Antibody Fv edits against a Bacillales phage head-tail adapter protein

The binder covers a glutamate-rich stretch of strands on a phage head-tail adapter protein from Bacillales, together with adjoining loops and a hydrophobic patch. Structures and outcomes alike come from prediction, and nothing has been measured.

Target sequence: MLYDEFPHTVKIKEEKSVSNGSGGSTKRWEVTSEFECFMDSPSSSRLVEMKQLGVSFHRDMYYPYGIEIPVKARIEFEGVEYTAAGDAEDQGGMNEIMRLPLKRV

Starting Fv: VH: QVQLVQSGAEVKKPGASVKVSCKAFGYAFRFFYMHWVRQAPGQGLEWVGWIRPKTGATNYAQKFQGRVTMTRDTSISTAYMELSRLRSDDTAVYYCARDLYPSDRFIGFGYWGQGTMVTVSS VL: DIQMTQSPSSVSASVGDRVTIACRASQSVGSYLNWYQQRPGKAPQLLIYAADFLRSGVPSRFSGSGSGTDFTLTINSLQPEDFATYYCQQSYDGTATFGGGTKLEIK

Computed backbone of the complex, before any changes:
């Protein structure tokens, strides 16, 4: 798999609490950044492996090593929002490409 | 763990050139834009320009067009800024900086080098 | 070119005070506005990005507000380590333009 080309773009969304004018607050998700990545559909064996670990997930995002994605951030791709389903893993320990399992919100 | 380590201080005469290096550690260098920002003694921050290491593409602030050249060597994860036809008002600390994300829509410079003092005096 | 104007250029304040620093862009930058803190002899540090999101590890006494052309950095209950110079910066148009800075000094 070639990860030198990132054909997809994702949006990073972060939550902001905004006063609603009645003494409470509402949550609003705002796009704070976007970057190029590879949004991959996982293999059947990977889906089974993650399910056996009790992890529900729907996609793998491959992205450049060195992004600190905020813990509470949402990742939007093609109108669908995701959150992290597990820890990011350095592919091959090369400090080049990360894989982050994602689950739909 | 992201770290940017710059070359040492330089003293130059007017009319000379200077080349400052910025070696990157702890991230996939080729994907992230590298910015250069300078600060004259007692003055504010001034953006000089950026380079995208993957392609070598650059964008310079208009003030520096024709005098600045930004390059990189991806094999050693190092960015360079060369400023030519130096004047005394080019005396400044020169910083390299990386954005939070590998995007041409810059969000914020989250990582900075330690700075390189360039002194231009006759 | 997008011009960034900061005010005031300096402010004197005491520990525990609330300080507000303003930044104005010559044209709309949406929410692409950052705030940096610079201590003497050190590189700047990113405090706030996207107008009002705190960088991880930044104390909650810092807050940002605004959109478009008018932005504010607020420091609630100043601490001794907050005496520094603060810069705003637009990042909207593929360039980066800094404000002139605001020096925050002990009264």
């Amino acid at each position: 798999m070639l990860y030198d080309e990132f054909p997809h773009t994702v949006k990073i969304k972060e939550e902001k609490s905004v006063s609603n004018g009645s003494g409470g607050s509402t949550k609003r998700w705002e796009v704070t950044s976007e970057f190029e990545c590879f949004m991959d559909s996982p293999s059947s064996s990977r889906l089974v492996e993650m399910k056996q670990l009790g992890v529900s997930f729907h996609r793998d995002m491959y992205y450049p090593y060195g992004i600190e994605i905020p813990v509470k951030a949402r990742i939007e791709f093609e109108g669908v929002e995701y959150t992290a389903a597990g820890d990011a893993e350095d592919q091959g320990g090369m400090n080049e490409i990360m894989r982050l399992p994602l689950k739909r919100v | 763990q992201v770290q940017l380590v710059q070359s040492g201080a330089e003293v130059k005469k007017p009319g000379a050139s200077v080349k400052v290096s910025c070696k990157a550690f702890g991230y996939a260098f080729r994907f992230f834009y590298m910015h250069w920002v300078r600060q004259a003694p007692g003055q504010g921050l001034e953006w000089v320009g950026w380079i995208r290491p993957k392609t070598g593409a650059t964008n310079y602030a208009q003030k520096f067009q024709g005098r600045v050249t930004m390059t990189r060597d991806t094999s050693i994860s190092t960015a360079y800024m060369e400023l030519s036809r130096l004047r005394s008002d080019d005396t400044a600390v020169y910083y390299c900086a990386r954005d939070l994300y590998p995007s041409d829509r810059f969000i914020g410079f989250g990582y900075w080098g330690q700075g390189t003092m360039v002194t231009v005096s006759s | 070119d997008i011009q960034m104007t900061q005010s005031p250029s300096s402010v004197s304040a005491s520990v525990g005070d609330r300080v507000t620093i303003a930044c104005r862009a010559s044209q709309s930058v949406g929410s692409y506005l950052n705030w940096y803190q610079q201590r003497p002899g050190k590189a700047p540090q990113l405090l706030i990005y996207a107008a009002d999101f705190l960088r991880s590890g930044v104390p909650s006494r810092f807050s940002g507000s605004g959109s478009g052309t008018d932005f504010t950095l607020t420091i609630n209950s100043l601490q001794p380590e907050d005496f520094a110079t603060y810069y705003c910066q637009q990042s909207y148009d593929g360039t980066a333009t800094f404000g002139g800075g605001t020096k925050l000094e002990i009264k």

Numbering is sequential along each chain. Binder residues are marked HC (heavy chain) or LC (light chain), and unmarked residues belong to the target. Each candidate is built on the incumbent, the best design so far, and compared with it.

Candidate 1. For the LC phenylalanine 53 to leucine variant, predicted binding strength grows. The ring lies against Glu14, Glu15, Lys16 and Thr32, whereas leucine keeps only Glu14 and Lys16. Some packing is lost elsewhere, but LC Ala50 gains a backbone hydrogen bond to Lys16, suggesting that the smaller side chain lets the loop settle against the strand. The edit is carried forward.

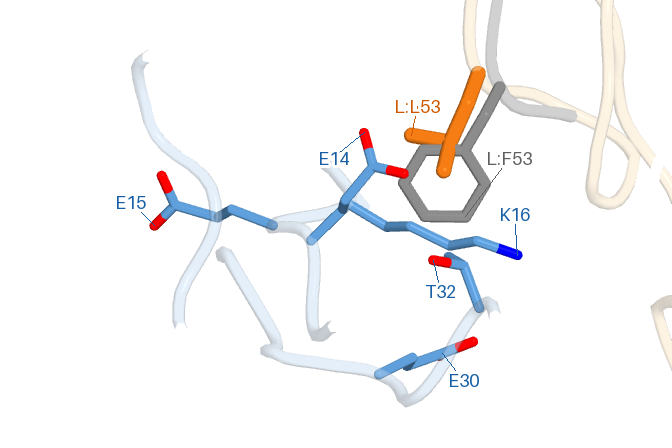
LC phenylalanine 53 (gray) to leucine (orange), with target Glu14, Lys16 and Thr32 (blue). Dashes in these pictures mark polar contacts in a single prediction; the text follows the consensus of the predictions, so the two can differ.

Candidate 2. With HC phenylalanine 31 to tyrosine, HC lysine 54 to histidine and HC proline 102 to tryptophan, the binder is predicted to end up binding far worse. In the incumbent, HC Phe31 and HC Pro102 cover hydrophobic residues, including Phe6 and Phe35 respectively, while HC Lys54 bonds to the Asp4 backbone. The variant cannot be placed reliably. Crowding is plausible, but no single edit can be blamed.

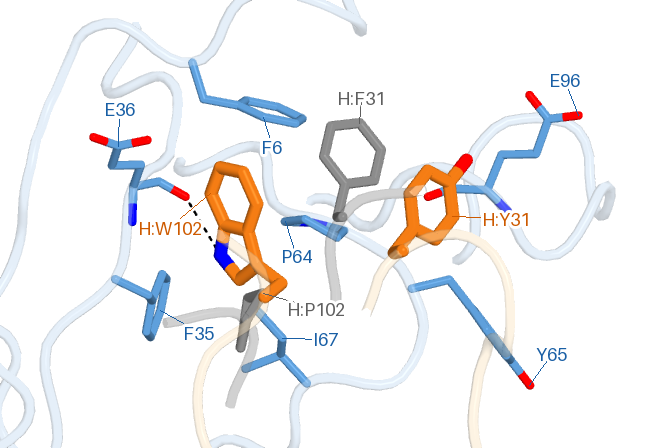
HC proline 102 to tryptophan and HC phenylalanine 31 to tyrosine, with target Phe6, Phe35, Pro64 and Ile67.

Candidate 3. As a variant of the incumbent, LC tyrosine 49 to lysine is a far weaker predicted binder. This framework tyrosine both rests on Glu14 and hydrogen-bonds to it, and with lysine no dependable binding arrangement emerges. A complementary charge apparently cannot replace the ring and its hydroxyl.

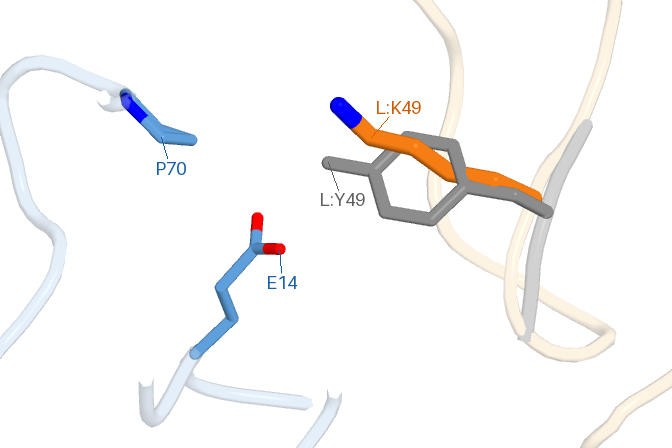
LC tyrosine 49 to lysine, overlaid on the incumbent's pose, with target Glu14 and Pro70.

Candidate 4. For the HC tyrosine 101 to serine variant, computed binding strength shrinks sharply. Tyrosine spans Ile12, Ser33, Phe35 and Ile67, while serine offers only a hydrogen bond to the Glu34 backbone. New contacts form elsewhere, but they seem unable to make up for uncovering the hydrophobic patch.

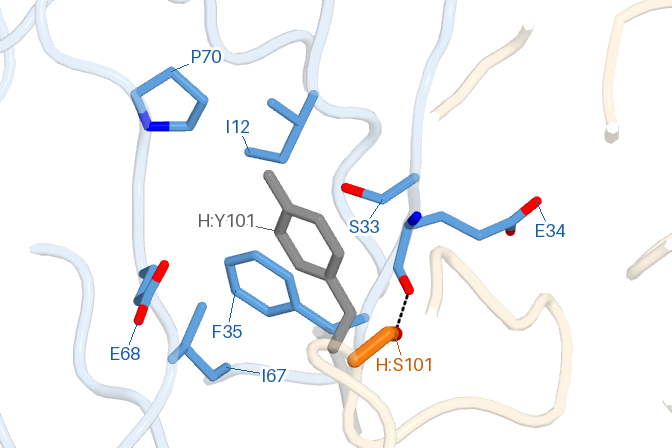
HC tyrosine 101 to serine, with target Ile12, Glu34, Phe35 and Ile67.

Candidate 5. As for HC phenylalanine 31 to valine with LC serine 31 to arginine, modelled binding ends up far worse. The Fv docks differently, and the valine meets Gln91 instead of Phe6, Pro64 and Ile97. The serine only grazes Lys16 and Glu30, and the arginine finds no lasting partner. Losing the ring may remove an anchor, although the edits are not tested separately.

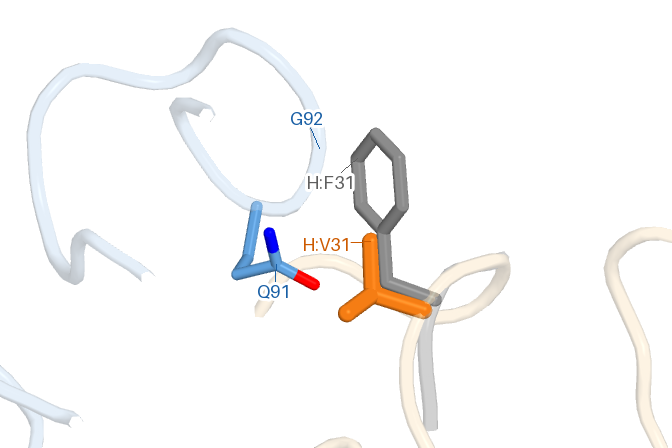
HC phenylalanine 31 to valine, with the incumbent overlaid on the new pose beside target Gln91 and Gly92.

Candidate 6. Applied to the incumbent, HC lysine 54 to asparagine and HC tyrosine 101 to serine give a far weaker predicted binder. The original residues engage the Asp4 backbone and the hydrophobic patch, and the variant's placement is uncertain. The serine edit is very costly alone in candidate 4, so it may suffice to explain this result.

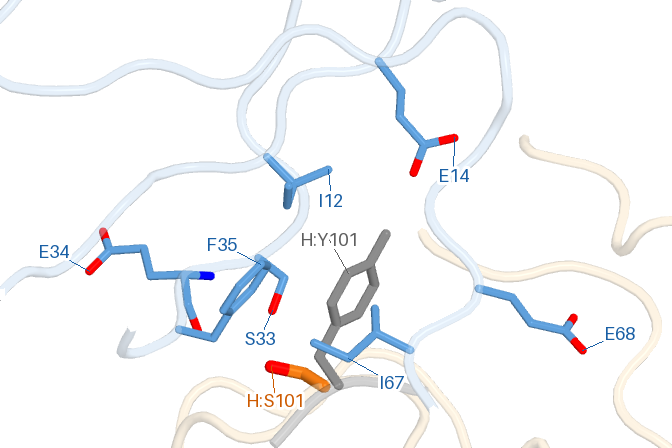
HC tyrosine 101 to serine, overlaid on the incumbent's pose, with target Ile12, Phe35 and Ile67.

Candidate 7. For the variant with HC isoleucine 107 to asparagine and LC aspartate 52 to serine, expected binding strength grows. Isoleucine simply leans on Thr32, whereas asparagine hydrogen-bonds to the Thr32 backbone and to Ser33. The LC edit gives up a salt bridge with Lys16 for a glancing contact. An amide plausibly suits this polar strand, though neither edit is isolated. Both are carried forward.

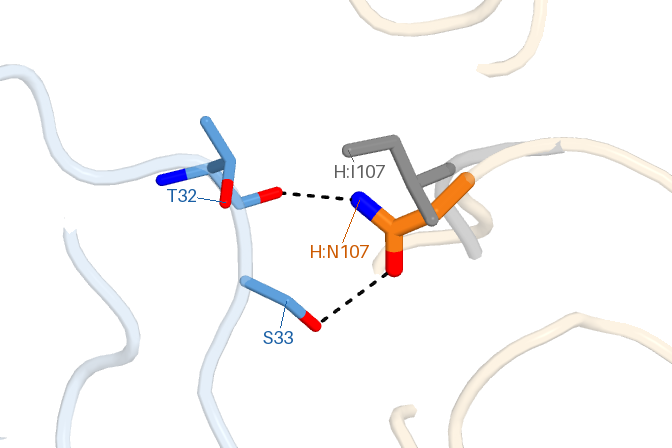
HC isoleucine 107 to asparagine, with target Thr32 and Ser33.

Candidate 8. With HC arginine 30 to tyrosine, HC serine 103 to arginine and HC asparagine 107 to methionine, the binder is computed to bind far worse. In the incumbent, HC Arg30 forms salt bridges with Asp4 and Glu96, and the other two residues hydrogen-bond along Thr32 to Glu34. No trustworthy complex emerges, so the loss of these polar links is only a likely cause.

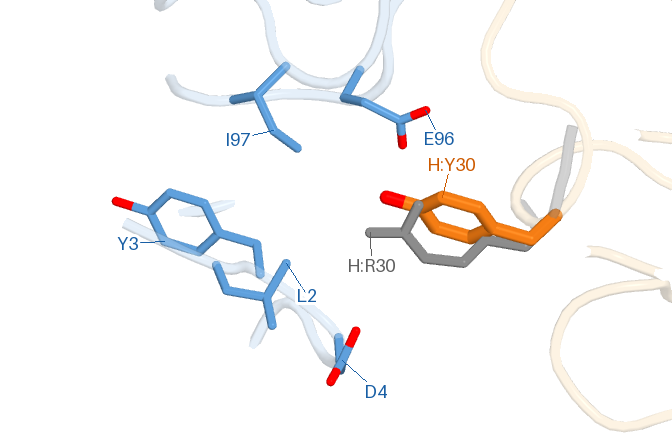
HC arginine 30 to tyrosine, overlaid on the incumbent's pose, with target Tyr3, Asp4 and Glu96.

Candidate 9. As a variant of the incumbent, HC asparagine 107 to methionine with HC tyrosine 111 to serine is a far weaker modelled binder. Methionine touches Thr32 and Ser33 without the amide's hydrogen bonds, and serine loses the tyrosine's bond to Glu68. Either loss could contribute.

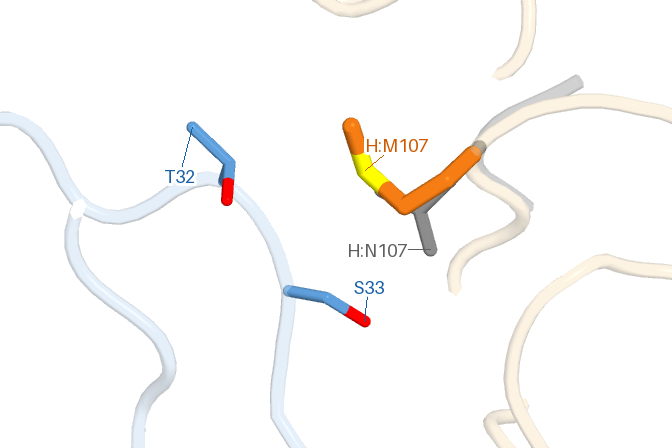
HC asparagine 107 to methionine, with target Thr32 and Ser33.

Candidate 10. For the variant with HC serine 103 to methionine and HC asparagine 107 to leucine, predicted binding strength falls steeply. Hydrogen bonds to Ser33 and to the backbones of Thr32 and Glu34 give way to methionine resting on Ser33 and leucine brushing Thr32. Nonpolar side chains probably leave the strand's polar groups without partners.

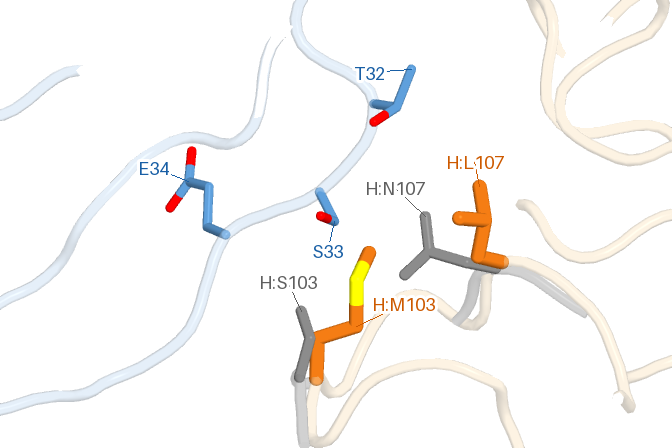
HC serine 103 to methionine and HC asparagine 107 to leucine, with target Thr32, Ser33 and Glu34.

Candidate 11. As for HC glycine 108 to histidine, LC glycine 30 to aspartate and LC serine 31 to asparagine, the binder is predicted to end up binding better. Neither glycine holds the target, and the serine only skims Lys16. Histidine now hydrogen-bonds to the Thr32 backbone and asparagine to Glu30, while aspartate makes no stable contact. HC Arg105 also gains a salt bridge with Glu34. The wider polar network may explain the gain, and all three edits are carried forward.

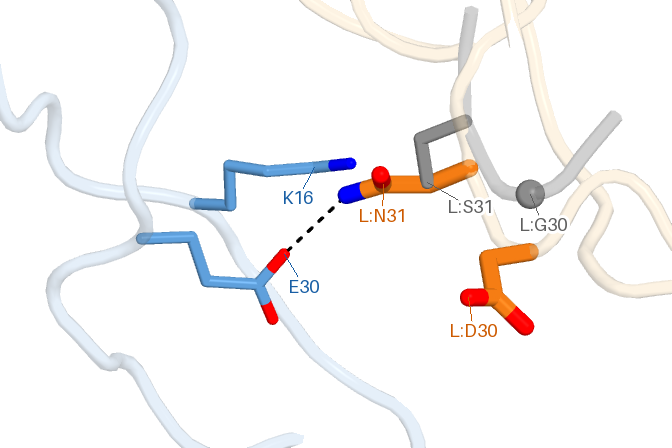
LC serine 31 to asparagine and LC glycine 30 to aspartate, with target Lys16 and Glu30.

Candidate 12. Applied to the incumbent, HC tyrosine 101 to phenylalanine, HC histidine 108 to aspartate and LC leucine 53 to tyrosine give a weaker predicted binder. Phenylalanine keeps the same packing partners, but aspartate loses the Thr32 backbone bond. LC Tyr53 adds hydrogen bonds to Glu30 and the Glu14 backbone, while those from HC Ser103 and LC Ala50 disappear and HC Asp104 comes close to Glu34. Lost bonds and repulsion between acids may outweigh the gains.

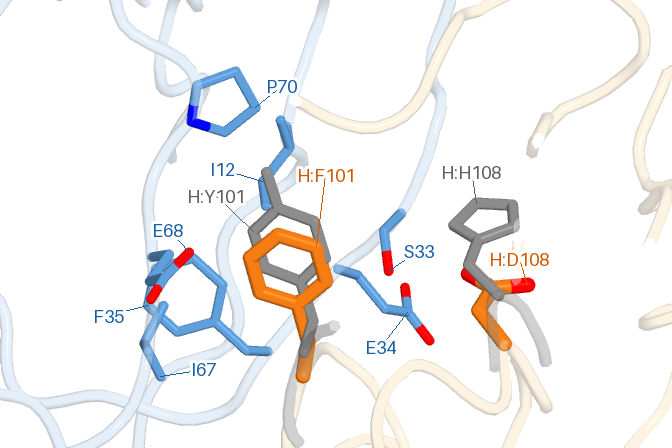
HC tyrosine 101 to phenylalanine and HC histidine 108 to aspartate, with target Ile12, Ser33, Phe35 and Ile67.

Candidate 13. For the HC tyrosine 101 to tryptophan variant, computed binding strength shrinks. The larger ring retains Ile12, Ser33, Phe35 and Ile67 and also reaches Ile69 and Pro70. These contacts do not explain the decline.

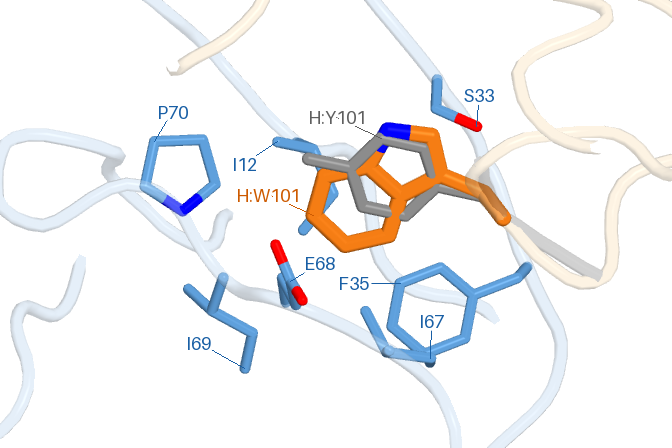
HC tyrosine 101 to tryptophan, with target Phe35, Ile67, Ile69 and Pro70.

Candidate 14. With HC lysine 54 to tyrosine, HC phenylalanine 106 to asparagine and LC leucine 53 to glutamine, modelled binding ends up far worse. The phenylalanine lies along Val31 to Glu34 and the leucine against Glu14 and Lys16, and neither polar replacement keeps a steady hold. The Fv shifts, with HC position 54 trading faint contact at Asp4 for faint contact at Gln91, Met94 and Ile97. Lost packing on the strands is a plausible cause.

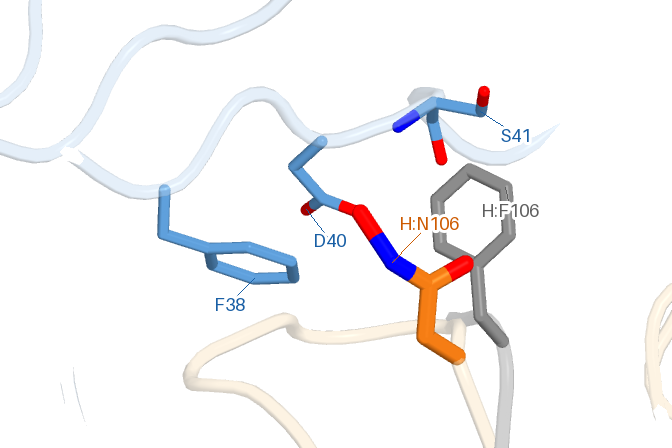
HC phenylalanine 106 to asparagine, with the incumbent overlaid on the new pose beside target Phe38, Asp40 and Ser41.

Candidate 15. As a variant of the incumbent, HC arginine 98 to alanine with LC tyrosine 49 to phenylalanine is a far weaker predicted binder. The edits remove groups that hydrogen-bond to the Gly66 backbone and to Glu14, respectively. The variant has no reliable placement, and the two effects cannot be separated.

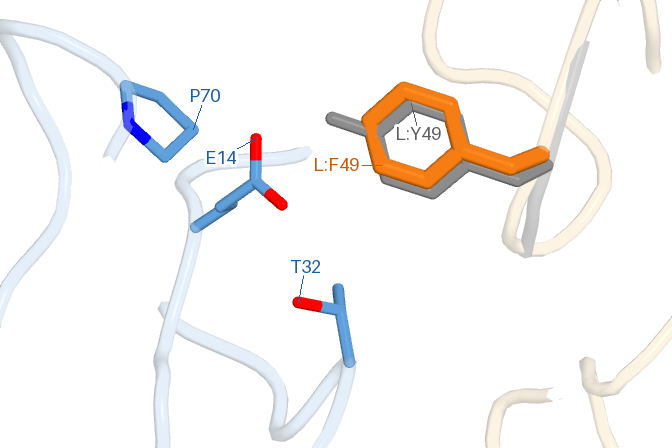
LC tyrosine 49 to phenylalanine, overlaid on the incumbent's pose, with target Glu14, Thr32 and Pro70.

The best design is candidate 11, which includes the edits of candidates 1 and 7. Its interface is confidently modelled, and it is predicted to bind far better than the starting Fv.

Final Fv: VH: QVQLVQSGAEVKKPGASVKVSCKAFGYAFRFFYMHWVRQAPGQGLEWVGWIRPKTGATNYAQKFQGRVTMTRDTSISTAYMELSRLRSDDTAVYYCARDLYPSDRFNHFGYWGQGTMVTVSS VL: DIQMTQSPSSVSASVGDRVTIACRASQSVDNYLNWYQQRPGKAPQLLIYAASLLRSGVPSRFSGSGSGTDFTLTINSLQPEDFATYYCQQSYDGTATFGGGTKLEIK

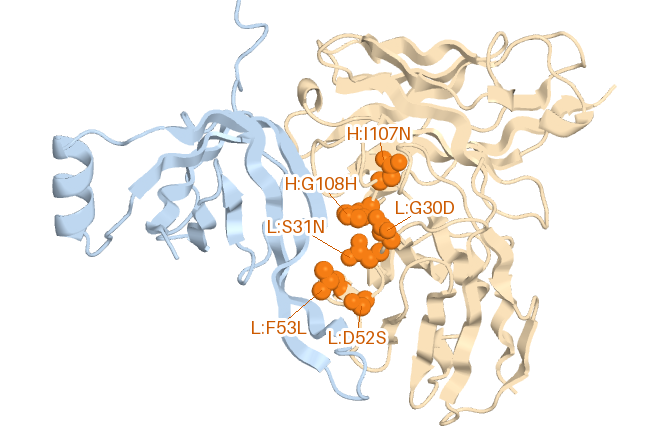
The final complex, with the target pale blue, the binder pale orange and side chains that differ from the start as orange spheres.

The predictions favor hydrophobic anchors surrounded by hydrogen bonds. On the patch of Ile12, Phe35 and Ile67, HC Tyr101 outperforms both serine and tryptophan, with HC Pro102 alongside. HC Phe31 and HC Phe32 cover the region around Pro64, and HC Phe106 lies along Val31 to Glu34. At Glu14, LC Tyr49 is preferred to lysine and LC Leu53 to phenylalanine.

Along Glu30 to Glu34, the predictions favor polar partners, although the evidence comes from combined edits: HC Ser103, HC His108, LC Asn31 and HC Asn107, the last of which is no longer a main contact in the final model. HC Arg30, HC Arg52 and HC Arg105 pair with Glu96, Glu36 and Glu34, while HC Arg98 holds the Gly66 backbone. The changes to avoid, by these predictions, are stripping the aromatic anchors, replacing hydrogen-bonding side chains with nonpolar ones and, more tentatively, bringing acids close to Glu34.